# Designing a minibinder against Roseibium GpW

A tyrosine on a strand of the GpW protein from Roseibium offers a binder both an aromatic face and a hydroxyl group. It belongs to a site that combines hydrophobic side chains with charged ones.

The target sequence, possibly one domain of the protein, is: MTVSTMIDIGGELVDLTKPCDMVLALKKQRLLVSLGKSVLIIRLGSEEVTYNRANLAKLDALIAEYQTGCDRASGNIKRGRARSIRWV

The starting 71-residue minibinder is: PVEAVRALLRKYSRGSPRARLVARFLANFFELKMEQIAARASPGERRREEEEAAERFLRIAERILRPVEHQ

The two are predicted to dock like this:
């Protein structure tokens, strides 16, 4: 039995456990939001949130987390010398 | 119930790499949900709306995170 991990990002169903797919979907929506063409609605089950130009920083933080995950999944991880601690 | 969600997500942020990534997404989602309620709800309804949303979200988060951690 598999619990659904698919979420709705701006009308597109994406598996939230697949970081490279998430990055692509989120970056597309981030561009549309920044151009003022739309707001981004993310739906998770019965819950939804809205990203707009006023809270793009939260969207950017999410993209950064998933970009790191995508890099790890591709086996292309750089060792950051300016960041020697994995978390604080 | 709001703090219960935060505690659950913090717990899974120390889990497997996949669970950590999912927990960080869920935390970003939940905190934005709380901000949106705070911005939209009347002062008399804010706490109730926050608690009800947190209860719904807690069930959703557990359903997602438990099998992800098992993978």
């Amino acid at each position: 039995m598999t619990v659904s991990t698919m979420i709705d990002i701006g009308g597109e169903l994406v598996d939230l456990t697949k970081p490279c797919d998430m990055v692509l979907a989120l970056k597309k929506q981030r561009l549309l939001v920044s151009l003022g063409k739309s707001v981004l609605i993310i739906r998770l089950g019965s819950e939804e949130v809205t990203y707009n130009r006023a809270n793009l920083a939260k969207l950017d933080a999410l993209i950064a987390e998933y970009q790191t995950g995508c890099d790890r999944a591709s086996g292309n991880i750089k060792r950051g010398r300016a960041r020697s601690i994995r978390w604080v | 119930p709001v703090e219960a969600v935060r505690a659950l997500l913090r717990k899974y942020s120390r889990g497997s790499p996949r669970a950590r990534l999912v927990a960080r997404f869920l935390a970003n989602f939940f905190e934005l949900k709380m901000e949106q309620i705070a911005a939209r709800a009347s002062p008399g309804e804010r706490r109730r709306e926050e608690e009800e949303a947190a209860e719904r979200f807690l069930r959703i988060a557990e359903r997602i995170l438990r099998p992800v951690e098992h993978q």

All complexes here are computer models, and all outcomes are predictions rather than measurements. Mutations always refer to the binder, and each round is compared with the current lead, initially the starting design.

## Round 1: F29H/F57W/V68A

Problem: Binder Phe29, on helix 2, covers target Ile42, Leu44 and Glu47 through Val49. On helix 3, Phe57 and Val68 only graze the target. How does F29H/F57W/V68A fare?

Solution: It is a poorer predicted binder. His29 and Trp57 hydrogen-bond to target Tyr51 and Glu47, respectively, but binder Asn28 loses both its hydrogen bonds. A polar ring may suit this hydrophobic patch poorly, though Trp57 could also be responsible.

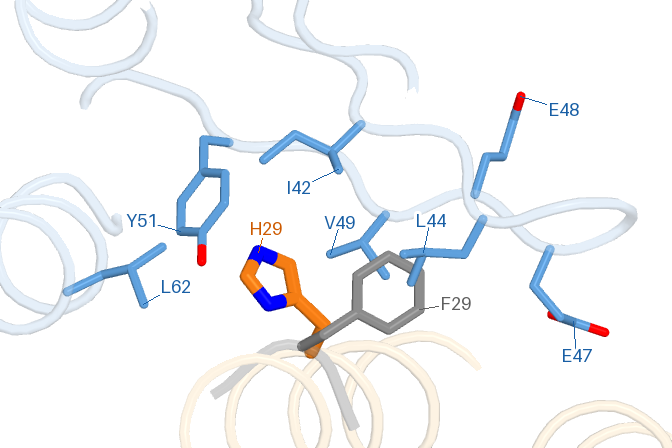
F29H beside target Ile42, Val49 and Tyr51, with the old side chain gray, the new one orange and target residues blue. Only one of the repeated predictions is pictured each time, with dashes for its possible hydrogen bonds; a bond that most other predictions lack is treated as absent in the text.

## Round 2: R18W/F25H/E35D

Problem: On binder helix 2, Arg18 touches target Thr17, Phe25 nestles among Ile7, Leu16, Met22, Leu62 and Tyr66, and Glu35 pairs with Lys58. What does R18W/F25H/E35D do?

Solution: It ranks worse. Trp18 adds target Pro19 and Asp35 keeps the salt bridge. His25 hydrogen-bonds to Tyr66 but abandons Ile7, Leu16 and Met22, so lost hydrophobic packing is the likely cost.

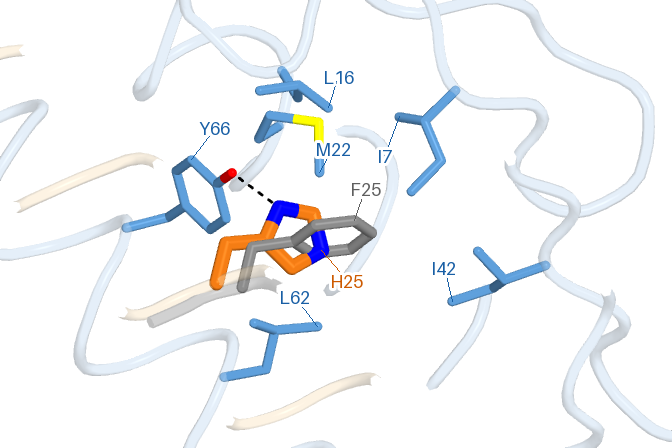
F25H among target Ile7, Leu16, Met22, Leu62 and Tyr66.

## Round 3: N28E/F57D

Problem: Binder Asn28 hydrogen-bonds to target Tyr51 and the Lys58 backbone, while Phe57 brushes Leu44. What follows from N28E/F57D?

Solution: The pair is predicted to be tolerated, leaving the lead unchanged. Glu28 makes no lasting contact, and binder Arg56 loses its salt bridge to target Glu47. Asp57 hydrogen-bonds to Ser46 but sits near the like-charged Glu47. These contacts do not explain the tolerance.

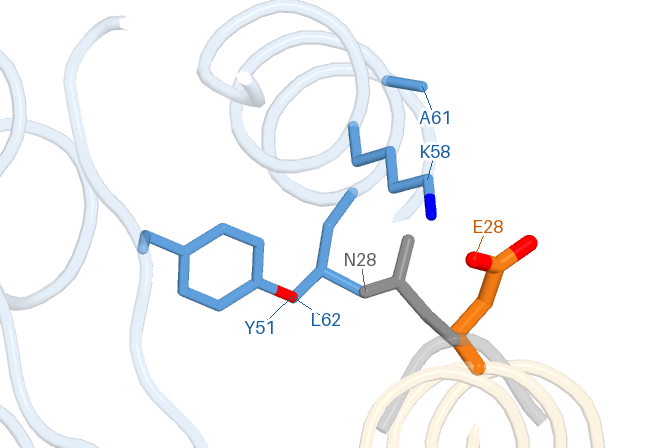
N28E near target Tyr51, Lys58 and Leu62.

## Round 4: R18L/Q36E/I60A

Problem: Binder Arg18 touches target Thr17, Gln36 hydrogen-bonds to the Thr50 backbone, and Ile60 rests against Leu44. How does R18L/Q36E/I60A compare?

Solution: It ranks about level and is not adopted. Leu18 and Glu36 preserve the old contacts, while Ala60 lets go of the target. The Ile60 contact appears dispensable here.

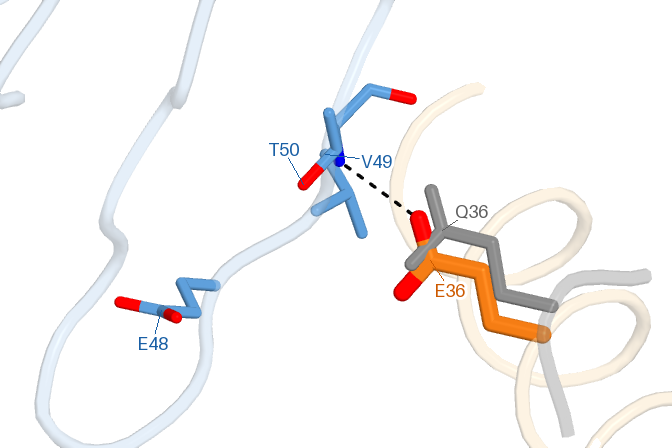
Q36E beside target Val49 and Thr50.

## Round 5: L32T/H70S

Problem: Binder Leu32 lies against target Val49, Tyr51 and Lys58, whereas His70 has no stable partner. What is the effect of L32T/H70S?

Solution: The change is computed to be neutral, so the lead stays. Thr32 loses Lys58 but still meets Val49 and Tyr51, suggesting that a smaller branched side chain suffices.

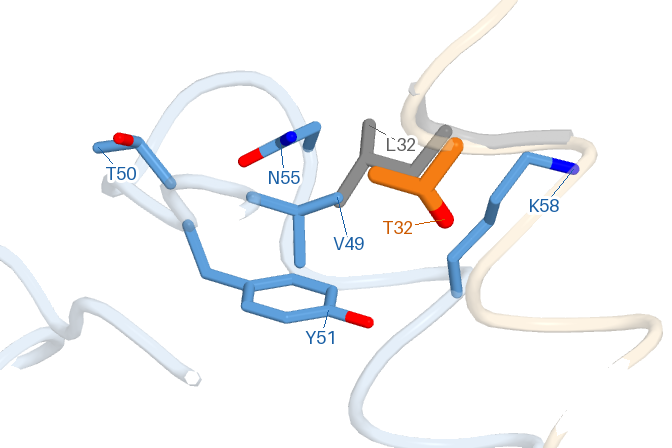
L32T beside target Val49, Tyr51 and Lys58.

## Round 6: R18L/F29A

Problem: Binder Arg18 contacts target Thr17, and Phe29 spans the strand residues around Leu44 and Val49. What happens with R18L/F29A?

Solution: It is predicted to be tolerated, without displacing the lead. Ala29 reaches only Val49, but binder Phe25 picks up target Leu44 and Ile60 picks up Glu47. Neighbors may compensate for the missing ring.

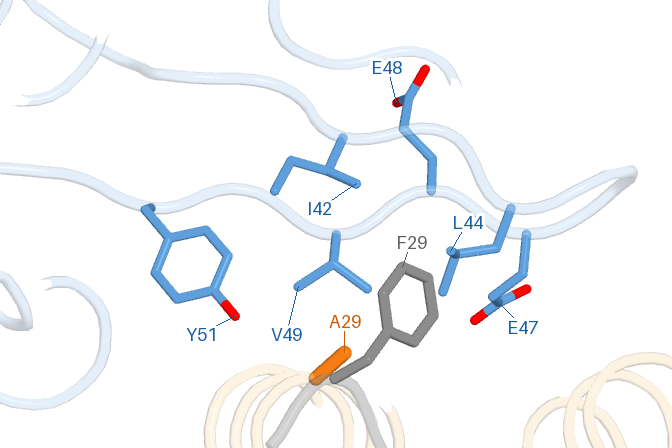
F29A facing target Ile42, Leu44 and Val49.

## Round 7: L21F/N28L/F29L

Problem: Binder Leu21 touches target Pro19, Glu65 and Tyr66, Asn28 bonds to Tyr51 and Lys58, and Phe29 covers the strands. How does L21F/N28L/F29L rank?

Solution: It ranks worse. Phe21 trades Glu65 for Gly69, Leu28 cannot make the side-chain hydrogen bonds, and Leu29 retains much of the hydrophobic patch. Since rounds 3 and 6 tolerate losses at positions 28 and 29, no single cause stands out.

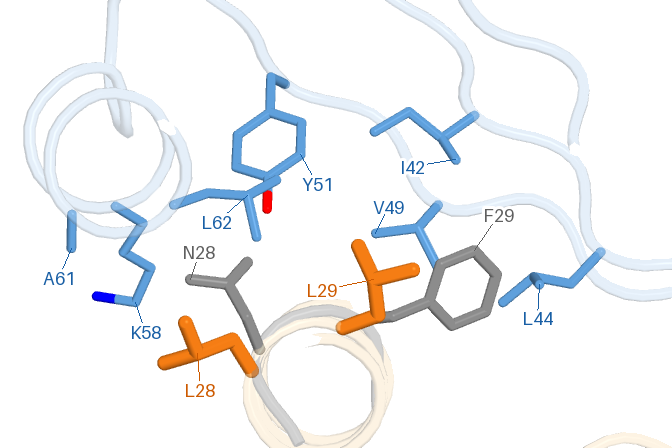
F29L and N28L near target Leu44, Val49, Tyr51 and Leu62.

## Round 8: N28Q/K33H

Problem: Binder Asn28 bonds to target Tyr51 and Lys58. Lys33 forms a salt bridge with Glu47 and a hydrogen bond to the Glu48 backbone. What comes of N28Q/K33H?

Solution: This is a better predicted binder and becomes the current lead. Gln28 keeps both hydrogen bonds and leans against Lys58. His33 retains the backbone bond while both hydrogen-bonding to and resting against Glu47. A snugger polar fit is plausible, but neither mutation is tested alone.

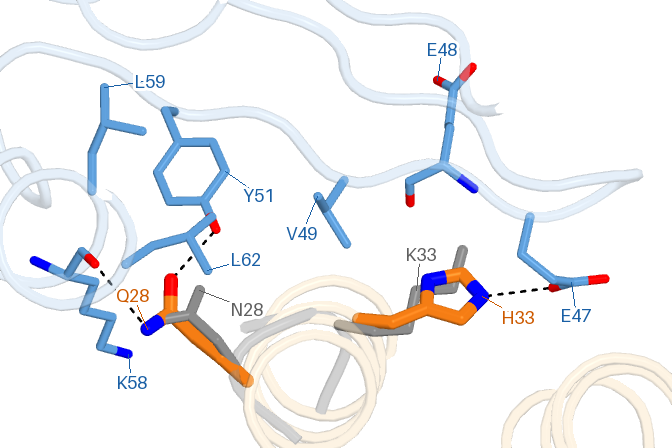
N28Q and K33H with target Glu47, Glu48, Tyr51 and Lys58.

## Round 9: P17D/Q28S/Q36G

Problem: Binder Pro17 has no stable contact, Gln28 bonds to target Tyr51 and Lys58, and Gln36 bonds to the Thr50 backbone. How does P17D/Q28S/Q36G perform?

Solution: It is computed to be unfavorable. Asp17 gains a salt bridge with target Arg72, but Ser28 keeps only Tyr51, Gly36 disengages, and binder His33 loses its Glu48 bond. The lost backbone bonds probably outweigh the new charge pair, and glycine may weaken the helix.

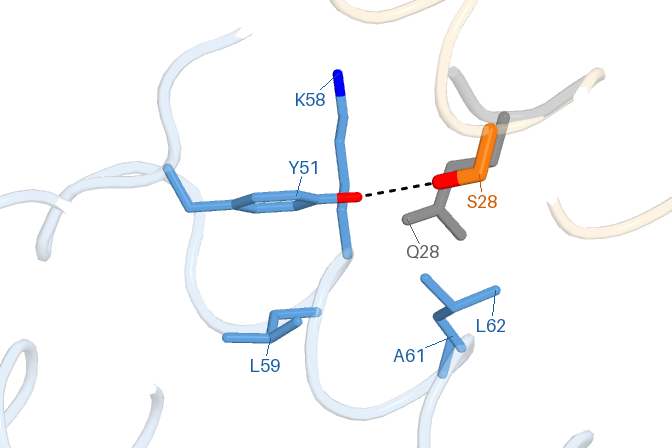
Q28S near target Tyr51 and Lys58.

## Round 10: L26Y/F57W

Problem: Binder Leu26 and Phe57 both skim target Leu44. What does enlarging them with L26Y/F57W do?

Solution: It is predicted to be severely damaging. Both rings contact Leu44 and Tyr26 reaches Leu16, yet binder His33 loses its Glu48 bond and Phe29 loses Glu47. The added bulk may push neighbors out of position.

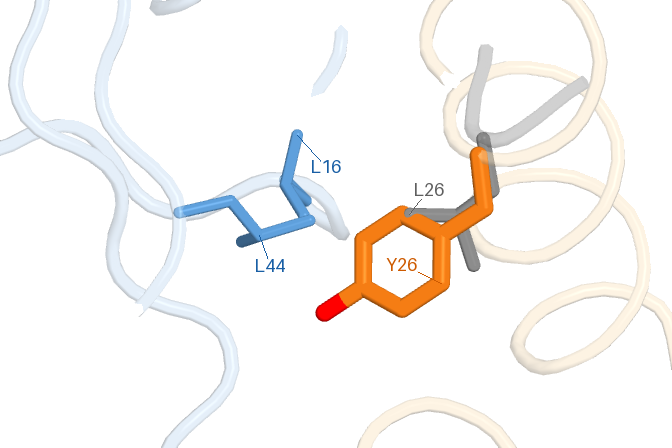
L26Y beside target Leu16 and Leu44.

## Round 11: Y12R/L65F/P67A

Problem: Binder Tyr12, on helix 1, and Leu65 and Pro67, on helix 3, make no sustained target contact in the current lead. What results from Y12R/L65F/P67A?

Solution: The variant ranks better and takes over as the current lead. Ala67 just brushes target Ser4 and Thr5, and binder Phe25 regains Met22, lost in round 8. These contacts explain little, although removing a proline may steady helix 3.

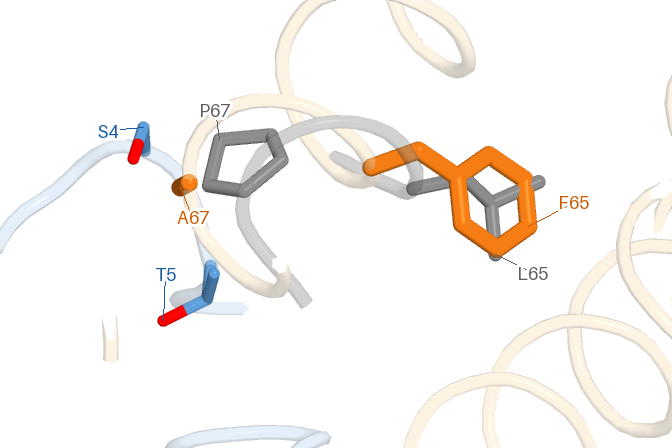
P67A and L65F with target Ser4 and Thr5.

## Round 12: E31D/E62Q/R63Q

Problem: Binder Glu31, Glu62 and Arg63 lack steady target partners. How does E31D/E62Q/R63Q compare?

Solution: It is computed to be neutral and is not kept. Of the three, only Gln63 grazes the target, at Ser4, consistent with peripheral positions accepting polar substitutions.

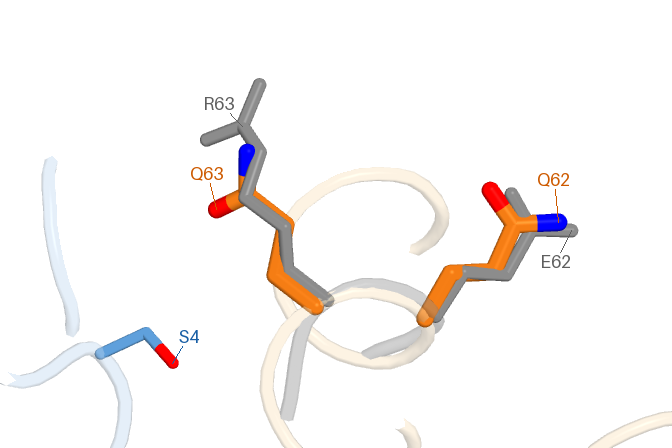
R63Q and E62Q with target Ser4.

## Round 13: P1S/R18K/F57M

Problem: Binder Pro1 has no stable contact, while Arg18 and Phe57 lightly touch target Thr17 and Leu44, respectively. What is expected of P1S/R18K/F57M?

Solution: It is predicted to be advantageous and becomes the current lead. Lys18 settles against Thr17 and Met57 against Glu47. Flexible methionine may fit this edge more easily than a large ring, though the three mutations share the credit.

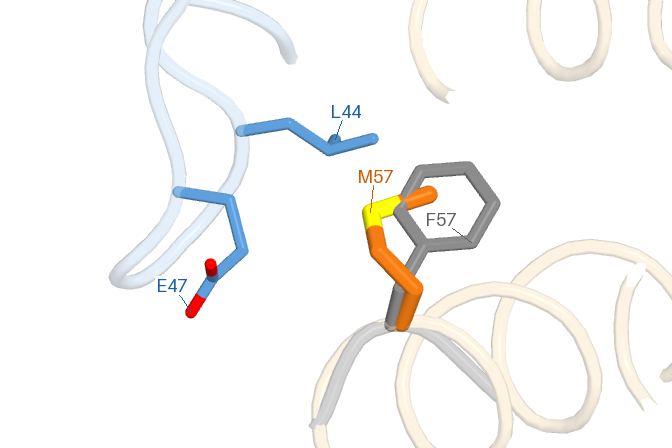
F57M beside target Leu44 and Glu47.

## Round 14: R24H/R56L/R63E

Problem: Binder Arg24 grazes target Glu65, Arg56 forms a salt bridge with Glu47, and Arg63 touches Ser4. How does R24H/R56L/R63E fare?

Solution: It is a much poorer predicted binder. His24 meets Glu65, and Leu56 touches Glu47 without pairing with its charge. Binder His33 also loses its Glu48 bond. Round 3 tolerates losing the salt bridge, so the cause may be broader, such as removing three positive charges near an acidic surface.

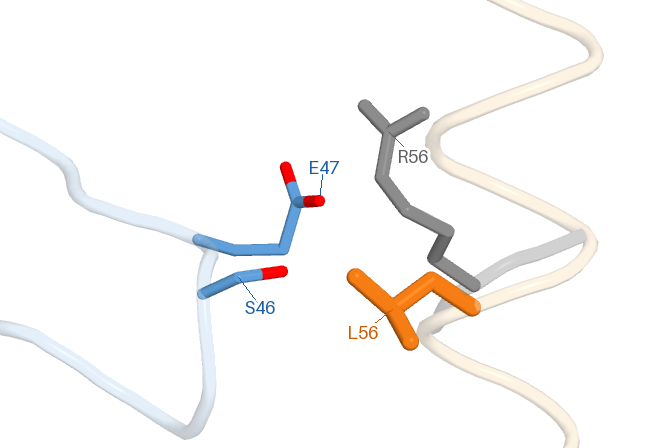
R56L beside target Ser46 and Glu47.

## Round 15: F25R/F29M/E35D

Problem: Binder Phe25 and Phe29 cover the target's hydrophobic patches, and Glu35 pairs with target Lys58. What does F25R/F29M/E35D do?

Solution: It ranks far worse, and the model cannot place the binder reliably, so no new contacts can be assigned. Burying charged Arg25 among hydrophobic residues is a likely problem, echoing round 2, although both variants also carry E35D.

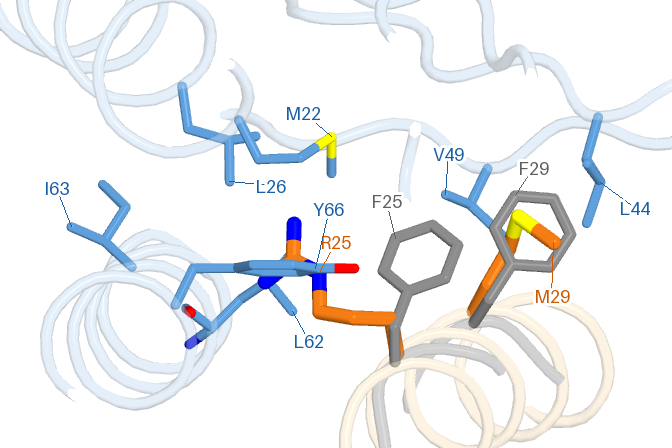
F25R and F29M, with the variant laid onto the earlier design's pose, near target Met22, Leu44, Val49, Leu62 and Tyr66.

## Round 16: Q28S/L32Y/R56L

Problem: Binder Gln28 bonds to target Tyr51 and Lys58, Leu32 touches Val49 and Tyr51, and Arg56 pairs with Glu47. What follows from Q28S/L32Y/R56L?

Solution: It is computed to be strongly unfavorable. Tyr32 adds hydrogen bonds to Asn55 and the Thr50 backbone, but Ser28 makes none, the salt bridge disappears, and binder His33 loses its Glu48 bond. The new contacts apparently cannot offset these combined losses.

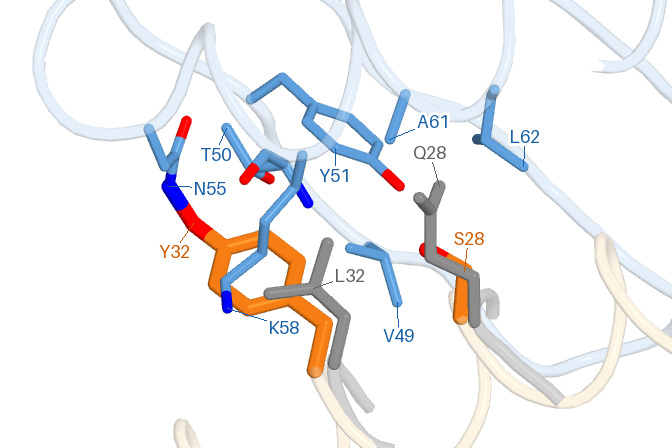
L32Y and Q28S near target Thr50, Tyr51, Asn55 and Lys58.

## Round 17: R20E/Q28T/H33Y

Problem: Binder Arg20 sits near the like-charged target Arg72, Gln28 bonds to Tyr51 and Lys58, and His33 bonds to Glu47 and the Glu48 backbone. How does R20E/Q28T/H33Y rank?

Solution: It ranks far worse. Glu20 removes the repulsion but finds no partner, Thr28 loses both hydrogen bonds, and Tyr33 keeps Glu47 but misses the Glu48 backbone. Weakening both polar sites together probably accounts for the decline.

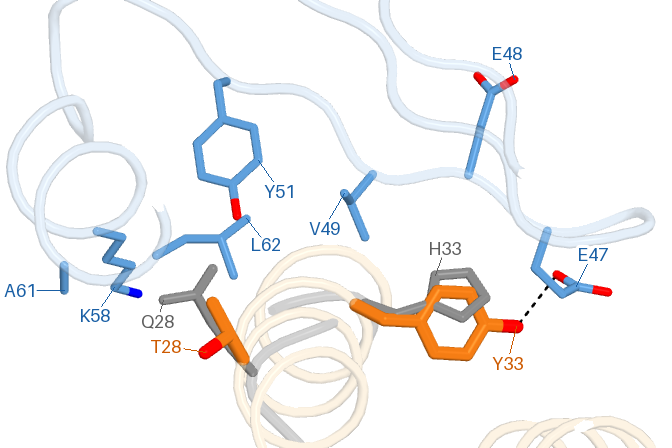
H33Y and Q28T with target Glu47, Glu48, Tyr51 and Lys58.

## What this target wants from a binder

The best design comes from round 13 and carries N28Q/K33H, Y12R/L65F/P67A and P1S/R18K/F57M. It is a far better predicted binder than the start, with a confidently modeled interface.

Its sequence is: SVEAVRALLRKRSRGSPKARLVARFLAQFFELHMEQIAARASPGERRREEEEAAERMLRIAERIFRAVEHQ

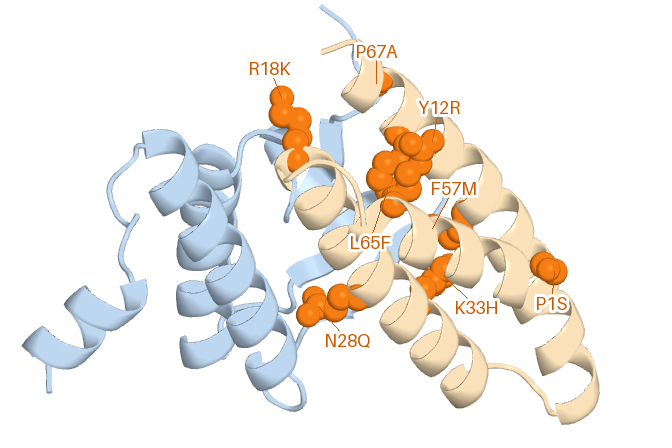
The final complex, with the target pale blue, the binder pale orange and side chains that differ from the start as orange spheres.

The predictions favor a hydrophobic center on binder helix 2. Phe25 fills the pocket formed by target Ile7, Leu16, Met22, Leu62 and Tyr66, supported by binder Leu21 and Val22. Binder Phe29 and Leu32 cover the target strands, although smaller residues there can be tolerated.

Around this center, the models favor well-placed polar groups: binder Gln28 for target Tyr51 and the Lys58 backbone, His33 for Glu47 and the Glu48 backbone, and Gln36 for the Thr50 backbone. Every variant that loses the Glu48 bond ranks lower. Binder Glu35 and Arg56 supply opposite charges for target Lys58 and Glu47, with flexible Met57 alongside.

The predictions discourage designs with polar or charged residues at binder position 25, serine or threonine at 28, leucine at 56, or bulky rings such as Tyr26 and Trp57. Each is tested only alongside other mutations, but together they suggest that extra contacts seldom pay when they come at the expense of the central packing and its surrounding hydrogen bonds.